# Minibinder mutations against an RNA polymerase sigma-70 domain

The binder covers a mostly helical surface where hydrophobic side chains mix with glycines and charged residues. This surface belongs to an RNA polymerase sigma-70 domain-containing protein from Actinomycetota, and the sequence here may be just one domain of it.

Target: MAKNRVERDEEDLVRLYLTDIGQYPLLTKDDEVRLAQEIEAGTEARTALEADQLADGSAITPTKKRELRRADRKGERAERTFVQSNLRLVVSIAKKYQASGLPLLDLIQEGNLGLMHAVEKI

Starting minibinder, 84 residues: MRFEILAEIVHEVFLGPYVRPGDPRQRLFRRIADDFLERIEREGIALTDREEIEFLDVVADAVLNNRPEDVDPERVIDDFLRRL

Structure prediction before any mutation:
Amino acid sequence: MAKNRVERDEEDLVRLYLTDIGQYPLLTKDDEVRLAQEIEAGTEARTALEADQLADGSAITPTKKRELRRADRKGERAERTFVQSNLRLVVSIAKKYQASGLPLLDLIQEGNLGLMHAVEKI
Amino acid sequence: MRFEILAEIVHEVFLGPYVRPGDPRQRLFRRIADDFLERIEREGIALTDREEIEFLDVVADAVLNNRPEDVDPERVIDDFLRRL
């Protein structure tokens, strides 16, 4: 029997999503460590830039400000890479729990929130 | 780091649909996951990603199917490690 229109549309969206995220490389353990370090450094840099002072309270020189902006941008790129490279893991886990009765896309969204929460704790 | 990411994903995918924010089962799941991480780090036990996901699945299932006070975190951990 043919699937109803809503189920078919959802399957098409999942298929497109899987194709899109399939282009992101899987991370090695060394990659994960490096990206986490870059994220932490970026967060520290952004905090200093927002406070307009270093952690010890001293003023930020123009040279140091450029370094902090670089670290902040690098941290943002690292965060995106970390998240993007783990999206396939979220899908594999979401598929495991489809028996819950919720649509797969809803489970993927929940899993993506979990991934983002974990990355924010870096 | 990897285990903590897996734990948060399983927490949201498995528990999130069935429990409200603040539910004792959420805290119990996280407590058991934290205790497990401390145990394997202390004992130098290396697990594959599959084994870590399997543990989290066992914990989530136990938390959903039992009252929080009836789940013994140490027993859940011991029973899983004994099977390896």

All structures and binding effects described here are computed predictions, not experimental findings.

## E8I

The E8I mutant is predicted to bind more weakly than its parent, the starting design. It replaces an acid in binder helix 1 with a hydrophobic side chain, but neither design docks reliably, so contacts cannot explain the loss.

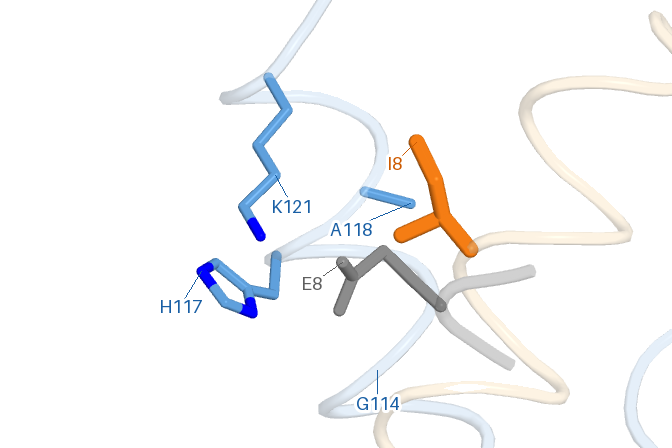
E8I, with the old side chain gray, the new one orange, and target Gly114, His117, Ala118 and Lys121 blue. Here and below, any dashes link polar atoms that lie close in one sampled model; some don't hold up in repeat predictions, and the text doesn't count them.

## I9D/V13N

With I9D/V13N, the modelled association seems to deteriorate. Two hydrophobic residues in helix 1 become polar, which may remove useful packing surface, though the binder's placement remains uncertain.

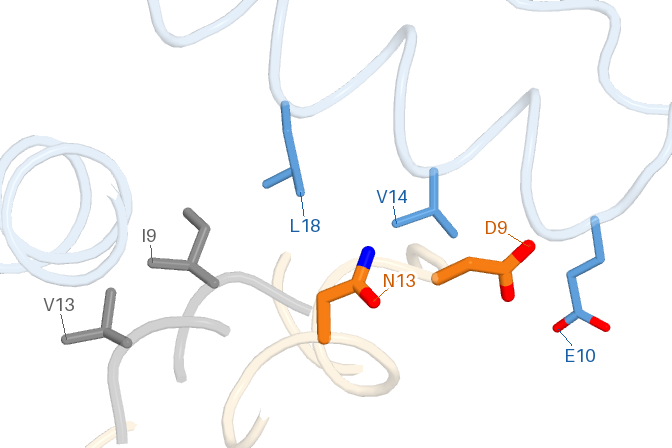
I9D/V13N with target Glu10, Val14 and Leu18, the parent overlaid on the mutant's pose.

## I9R/P17I

For predicted binding, I9R/P17I is detrimental. It adds a charge to helix 1 and removes the following loop's proline. Without a trustworthy pose, the cause stays open.

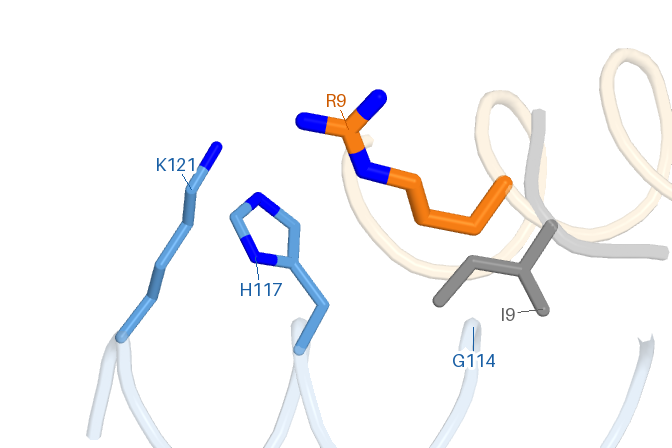
I9R with target Gly114, His117 and Lys121, the parent overlaid on the mutant's pose.

## I5F

The I5F mutant is computed to be a weaker binder than the parent. Position 5 in helix 1 stays hydrophobic but gains a ring, and there is still no dependable interface to interpret.

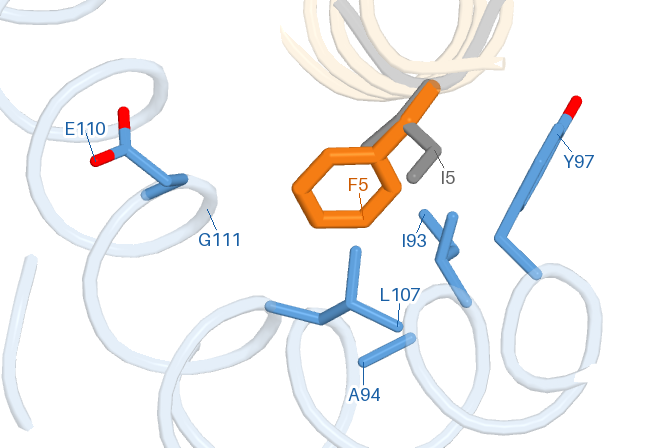
I5F with target Ile93, Tyr97 and Leu107, the parent overlaid on the mutant's pose.

## E12N/R50D

With E12N/R50D, the predicted association seems to improve, and this mutant becomes the parent. The binder now docks in a defined way. Its Asn12, in helix 1, hydrogen-bonds to the backbone of target Glu110 and rests against Glu110 and Gly114. Binder Asp50, in helix 3, makes no persistent contact. Removing an acid beside Glu110 plausibly relieves repulsion, but neither mutation is tested alone.

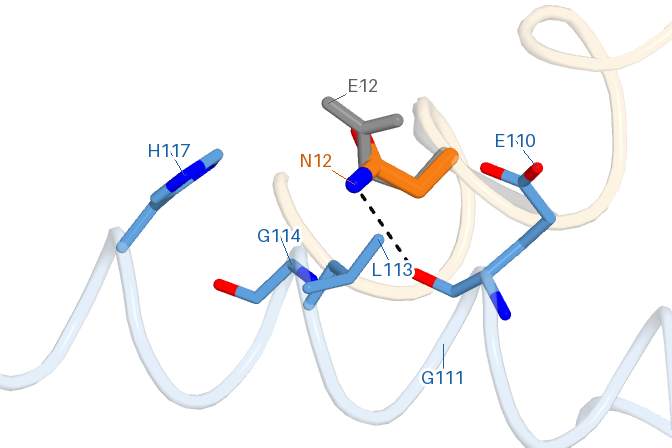
E12N with target Glu110, Gly114 and His117.

## V13F

For modelled binding, V13F is strongly detrimental. Binder Val13 sits against target Tyr97 and Leu107, and with phenylalanine the defined pose is lost. A rigid ring is probably too large for that space.

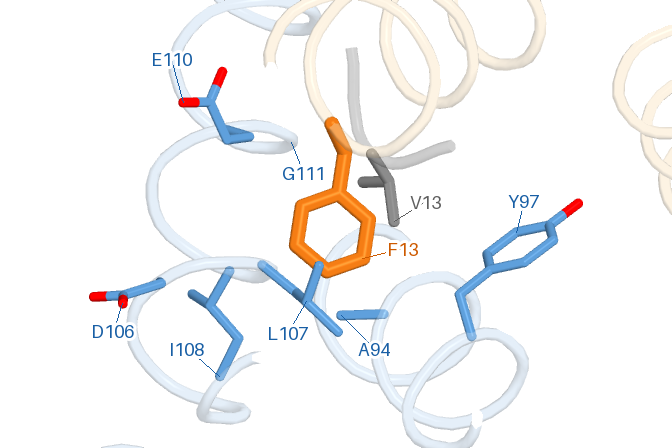
V13F overlaid on the parent's pose, with target Ala94, Tyr97 and Leu107.

## E8K

The E8K mutant is predicted to bind far more weakly than the parent. Binder Glu8 lies over target Gly114 and Ala118 and forms a salt bridge with Lys121. Lysine presumably turns that attraction into repulsion, and the mutant no longer docks reliably.

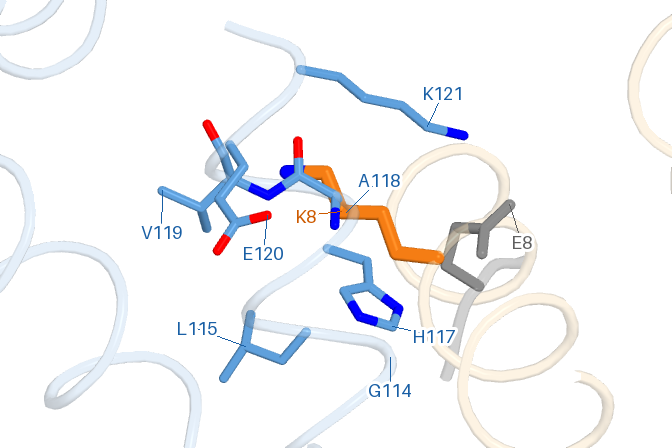
E8K overlaid on the parent's pose, with target Gly114, Ala118 and Lys121.

## L6Q/V13I

With L6Q/V13I, the computed association seems to deteriorate. Binder Ile13 keeps valine's contacts and adds target Ile93, Ala94, Glu110 and Gly111. However, binder Leu6 in helix 1 leans on target Leu89, whereas Gln6 only grazes Leu89 and Ile93. Losing that hydrophobic contact may outweigh any gain at position 13.

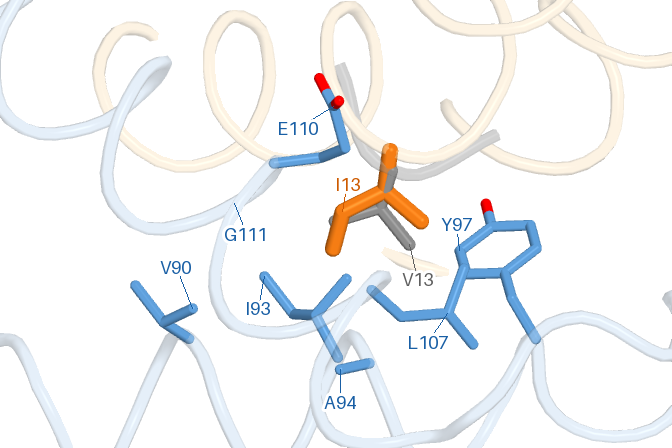
V13I with target Ile93, Ala94, Tyr97 and Leu107.

## V13L/F14W

As far as predicted binding goes, V13L/F14W is detrimental. Binder Leu13 adds contacts with target Ile93, Ala94 and Gly111. Binder Trp14 lies against target Tyr97, as Phe14 does, and adds a hydrogen bond to it. Meanwhile binder Asn12 loses its packing against target Glu110, so the bulkier pair may disturb how helix 1 sits.

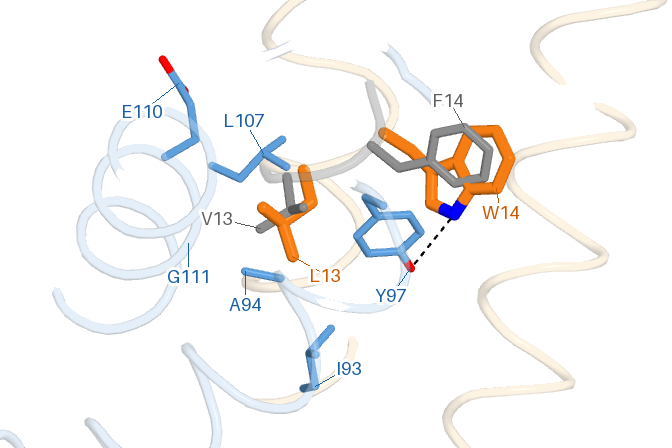
V13L/F14W with target Ile93, Tyr97, Leu107 and Glu110.

## I9S/P17M

The I9S/P17M mutant is expected to be a much weaker binder. In the parent, Ile9 nestles among target Leu89, Val90, Ile93 and Leu115, while binder Pro17 meets Leu102 in a target loop. The mutant has no reliable placement. A small, polar serine probably cannot cover that hydrophobic cluster, although losing the proline may also matter.

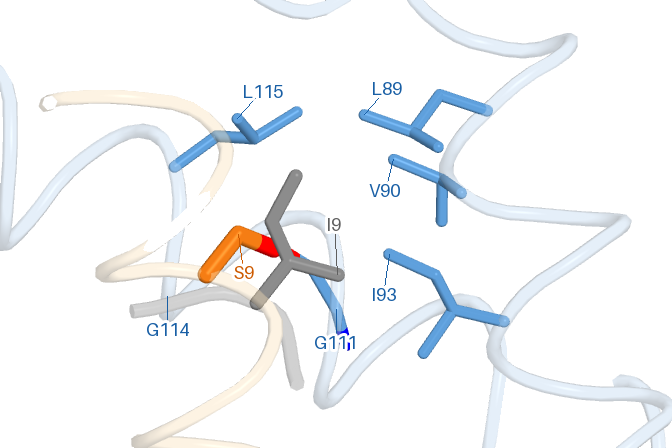
I9S with target Leu89, Val90, Ile93 and Leu115.

## R2W

With R2W, the modelled association seems to weaken. Binder Arg2, at the start of helix 1, brushes target Glu32, Asn86 and Leu89, while tryptophan brushes only Glu32. A positive charge near that acid may help, but such light contacts are thin evidence.

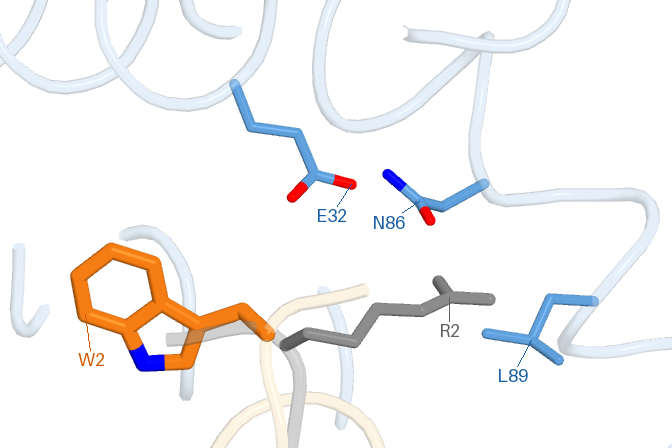
R2W with target Glu32, Asn86 and Leu89.

## R2S/T48S

For computed binding, R2S/T48S is detrimental. Binder Ser2 retains only a glancing contact with target Glu32, and binder loop position 48 has no lasting contact before or after. Losing arginine's charge and reach is the likelier cause, though it is not isolated here.

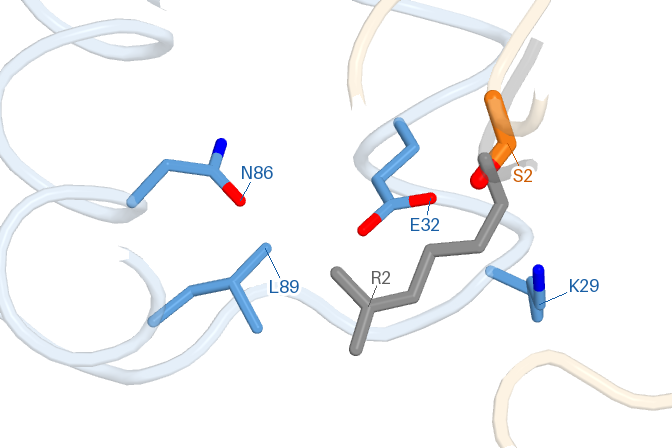
R2S with target Lys29, Glu32, Asn86 and Leu89.

## L6Y/F14I

The L6Y/F14I mutant is predicted to bind about as well as the parent, which is retained. Binder Tyr6 and Ile14 keep their predecessors' contacts with target Leu89 and Tyr97, respectively, and binder Arg2 gains a salt bridge to target Glu32. Both mutations may be tolerated, or their effects may cancel.

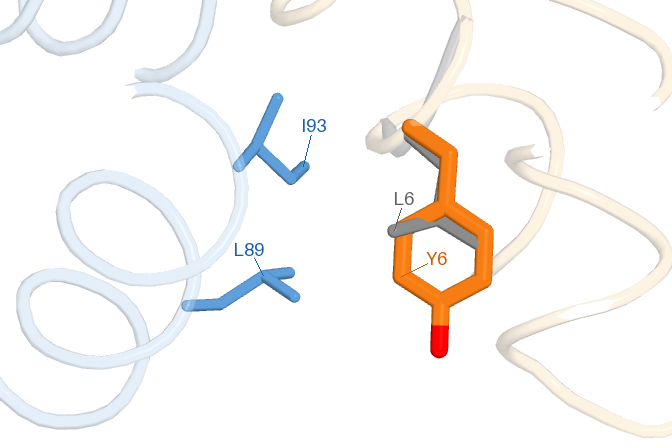
L6Y with target Leu89 and Ile93.

## L6M/V13Y

With L6M/V13Y, the predicted association seems to deteriorate sharply. The parent's contacts from Leu6 to target Leu89, and from Val13 to target Tyr97 and Leu107, give way to an uncertain pose. Methionine is a mild substitute for leucine, so suspicion falls on the ring at position 13.

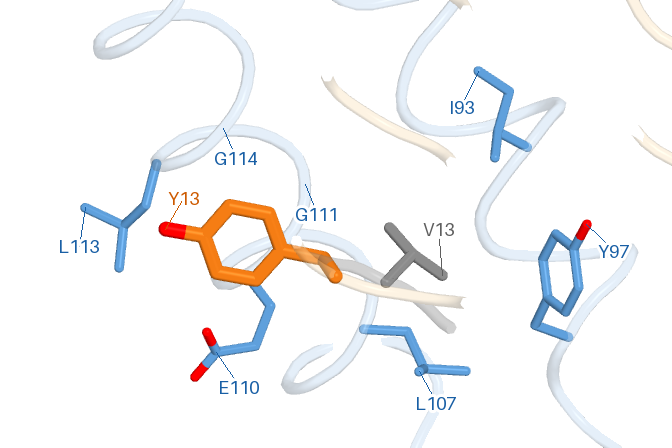
V13Y in the double mutant, with target Ile93, Tyr97 and Leu107.

## V13Y

For modelled binding, V13Y alone is strongly detrimental. Reliable docking is lost even with binder Leu6 intact. Like phenylalanine, tyrosine seems too bulky for valine's place beside target Tyr97 and Leu107.

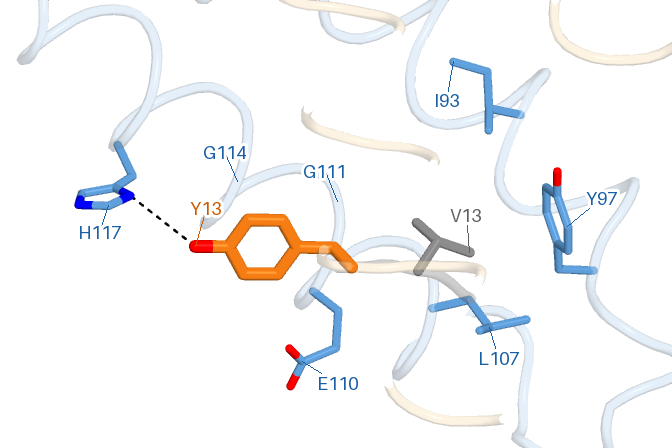
V13Y with target Tyr97, Leu107 and Gly111.

## E8D

The E8D mutant is computed to bind more weakly than the parent. Binder Asp8 hardly reaches target Lys121, losing the salt bridge and the packing against Gly114 and Ala118. The pose shifts, and despite new contacts elsewhere, binder Ile9 leaves target Leu89, Val90 and Ile93. Glutamate's length evidently matters alongside its charge.

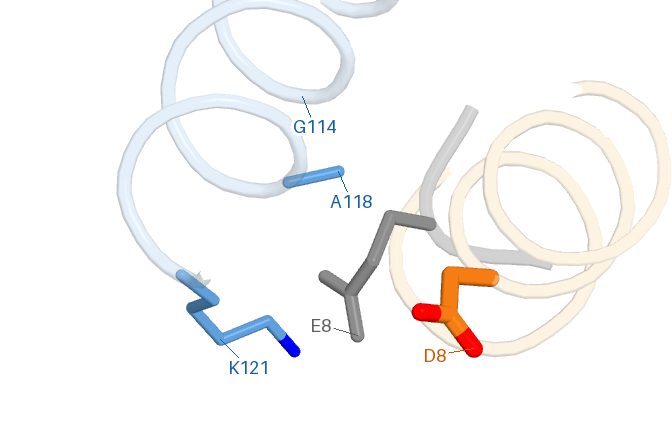
E8D with target Gly114, Ala118 and Lys121.

## F14V

With F14V, the predicted association seems to improve greatly, and this mutant becomes the parent. Both side chains at this helix 1 position rest against target Tyr97, so the contacts do not explain the gain. The smaller valine may simply fit there more easily.

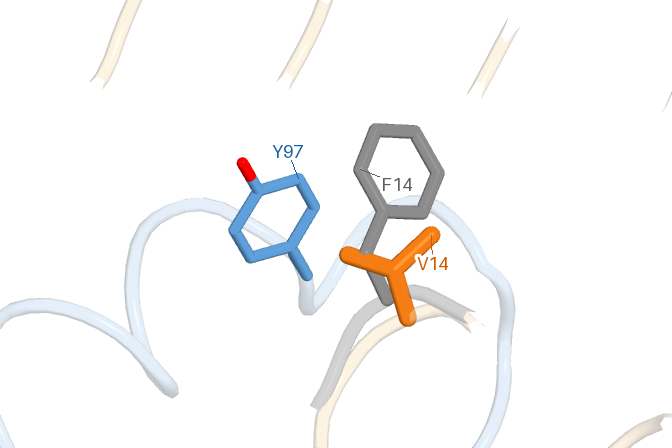
F14V with target Tyr97.

## N12G/V13I

For computed binding, N12G/V13I is beneficial, and both mutations are carried forward. Binder Gly12 gives up asparagine's hydrogen bond and only skims target Glu110. Binder Ile13 keeps target Tyr97 and Leu107 and adds Ile93, Ala94 and Gly111.

Elsewhere, binder Arg2 and Pro17 settle against target Leu89 and Glu110, respectively, and binder Asp50 gains a salt bridge to target Lys96. Glycine may let the helix approach while isoleucine fills the hydrophobic space, but their contributions cannot be separated.

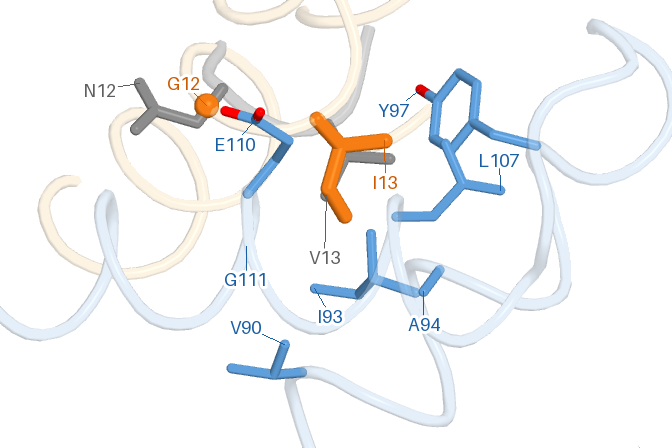
N12G/V13I with target Ile93, Ala94, Tyr97, Leu107 and Glu110.

## I9L/G16R

The I9L/G16R mutant is predicted to be a far weaker binder than the parent. Binder Leu9 keeps isoleucine's partners and adds target Gly111. At the end of helix 1, binder Arg16 forms a salt bridge with target Glu110, which Gly16 only grazes, and binder Leu6 gains target Ile93.

However, packing is lost between binder Pro17 and target Glu110, and between binder Asp57 and target Tyr97. The new contacts may come at the expense of the wider fit, with either mutation responsible.

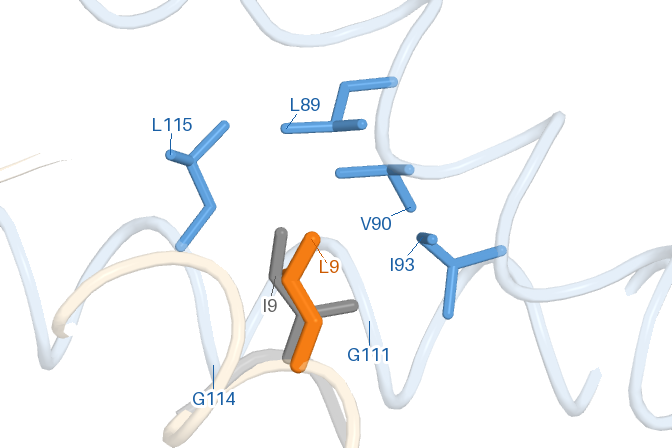
I9L with target Leu89, Val90, Ile93, Gly111 and Leu115.

## E12G/V13I/F14V/R50D and the target surface

The best design overall is the N12G/V13I mutant, which differs from the start by E12G/V13I/F14V/R50D. It has a confidently modelled interface and is predicted to bind far better than the start.

Final sequence: MRFEILAEIVHGIVLGPYVRPGDPRQRLFRRIADDFLERIEREGIALTDDEEIEFLDVVADAVLNNRPEDVDPERVIDDFLRRL

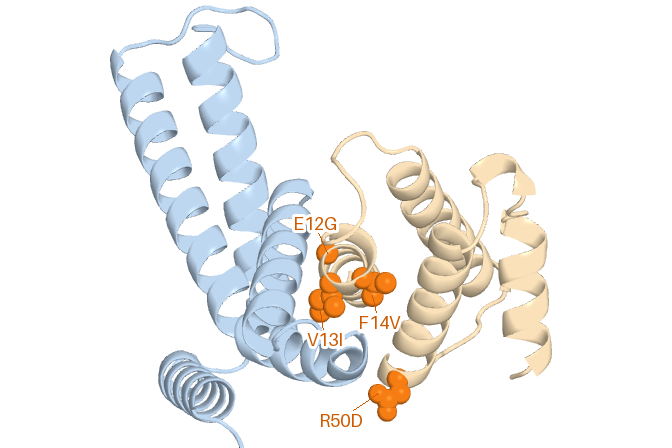
The whole final complex, with the target pale blue, the binder pale orange and the side chains changed by E12G/V13I/F14V/R50D as orange spheres.

The predictions favor a binder whose first helix lays aliphatic side chains along the target's hydrophobic surface. Binder Ile9 covers target Leu89, Val90, Ile93 and Leu115, while binder Ile13 fits among target Ile93, Ala94, Tyr97 and Leu107. Around them, the models favor isoleucine at binder position 5 against target Phe82 and Leu115, a hydrophobic residue at 6 against Leu89, and a compact valine at 14 against Tyr97.

Among the polar positions, they favor glutamate at 8, long enough to reach target Lys121, and arginine at 2. A small, uncharged residue at 12, proline at 17 and aspartate at 50 are supported only by paired mutations. Binder Ile53 and Asp57 add helix 3 contacts but are untested.

The changes to avoid, by these predictions, are aromatic rings at 13, phenylalanine at 5, and shortening, removing or reversing the acid at 8. Polar residues at 9 probably belong with them, as does the I9L/G16R pair, whose added contacts bring worse predicted binding.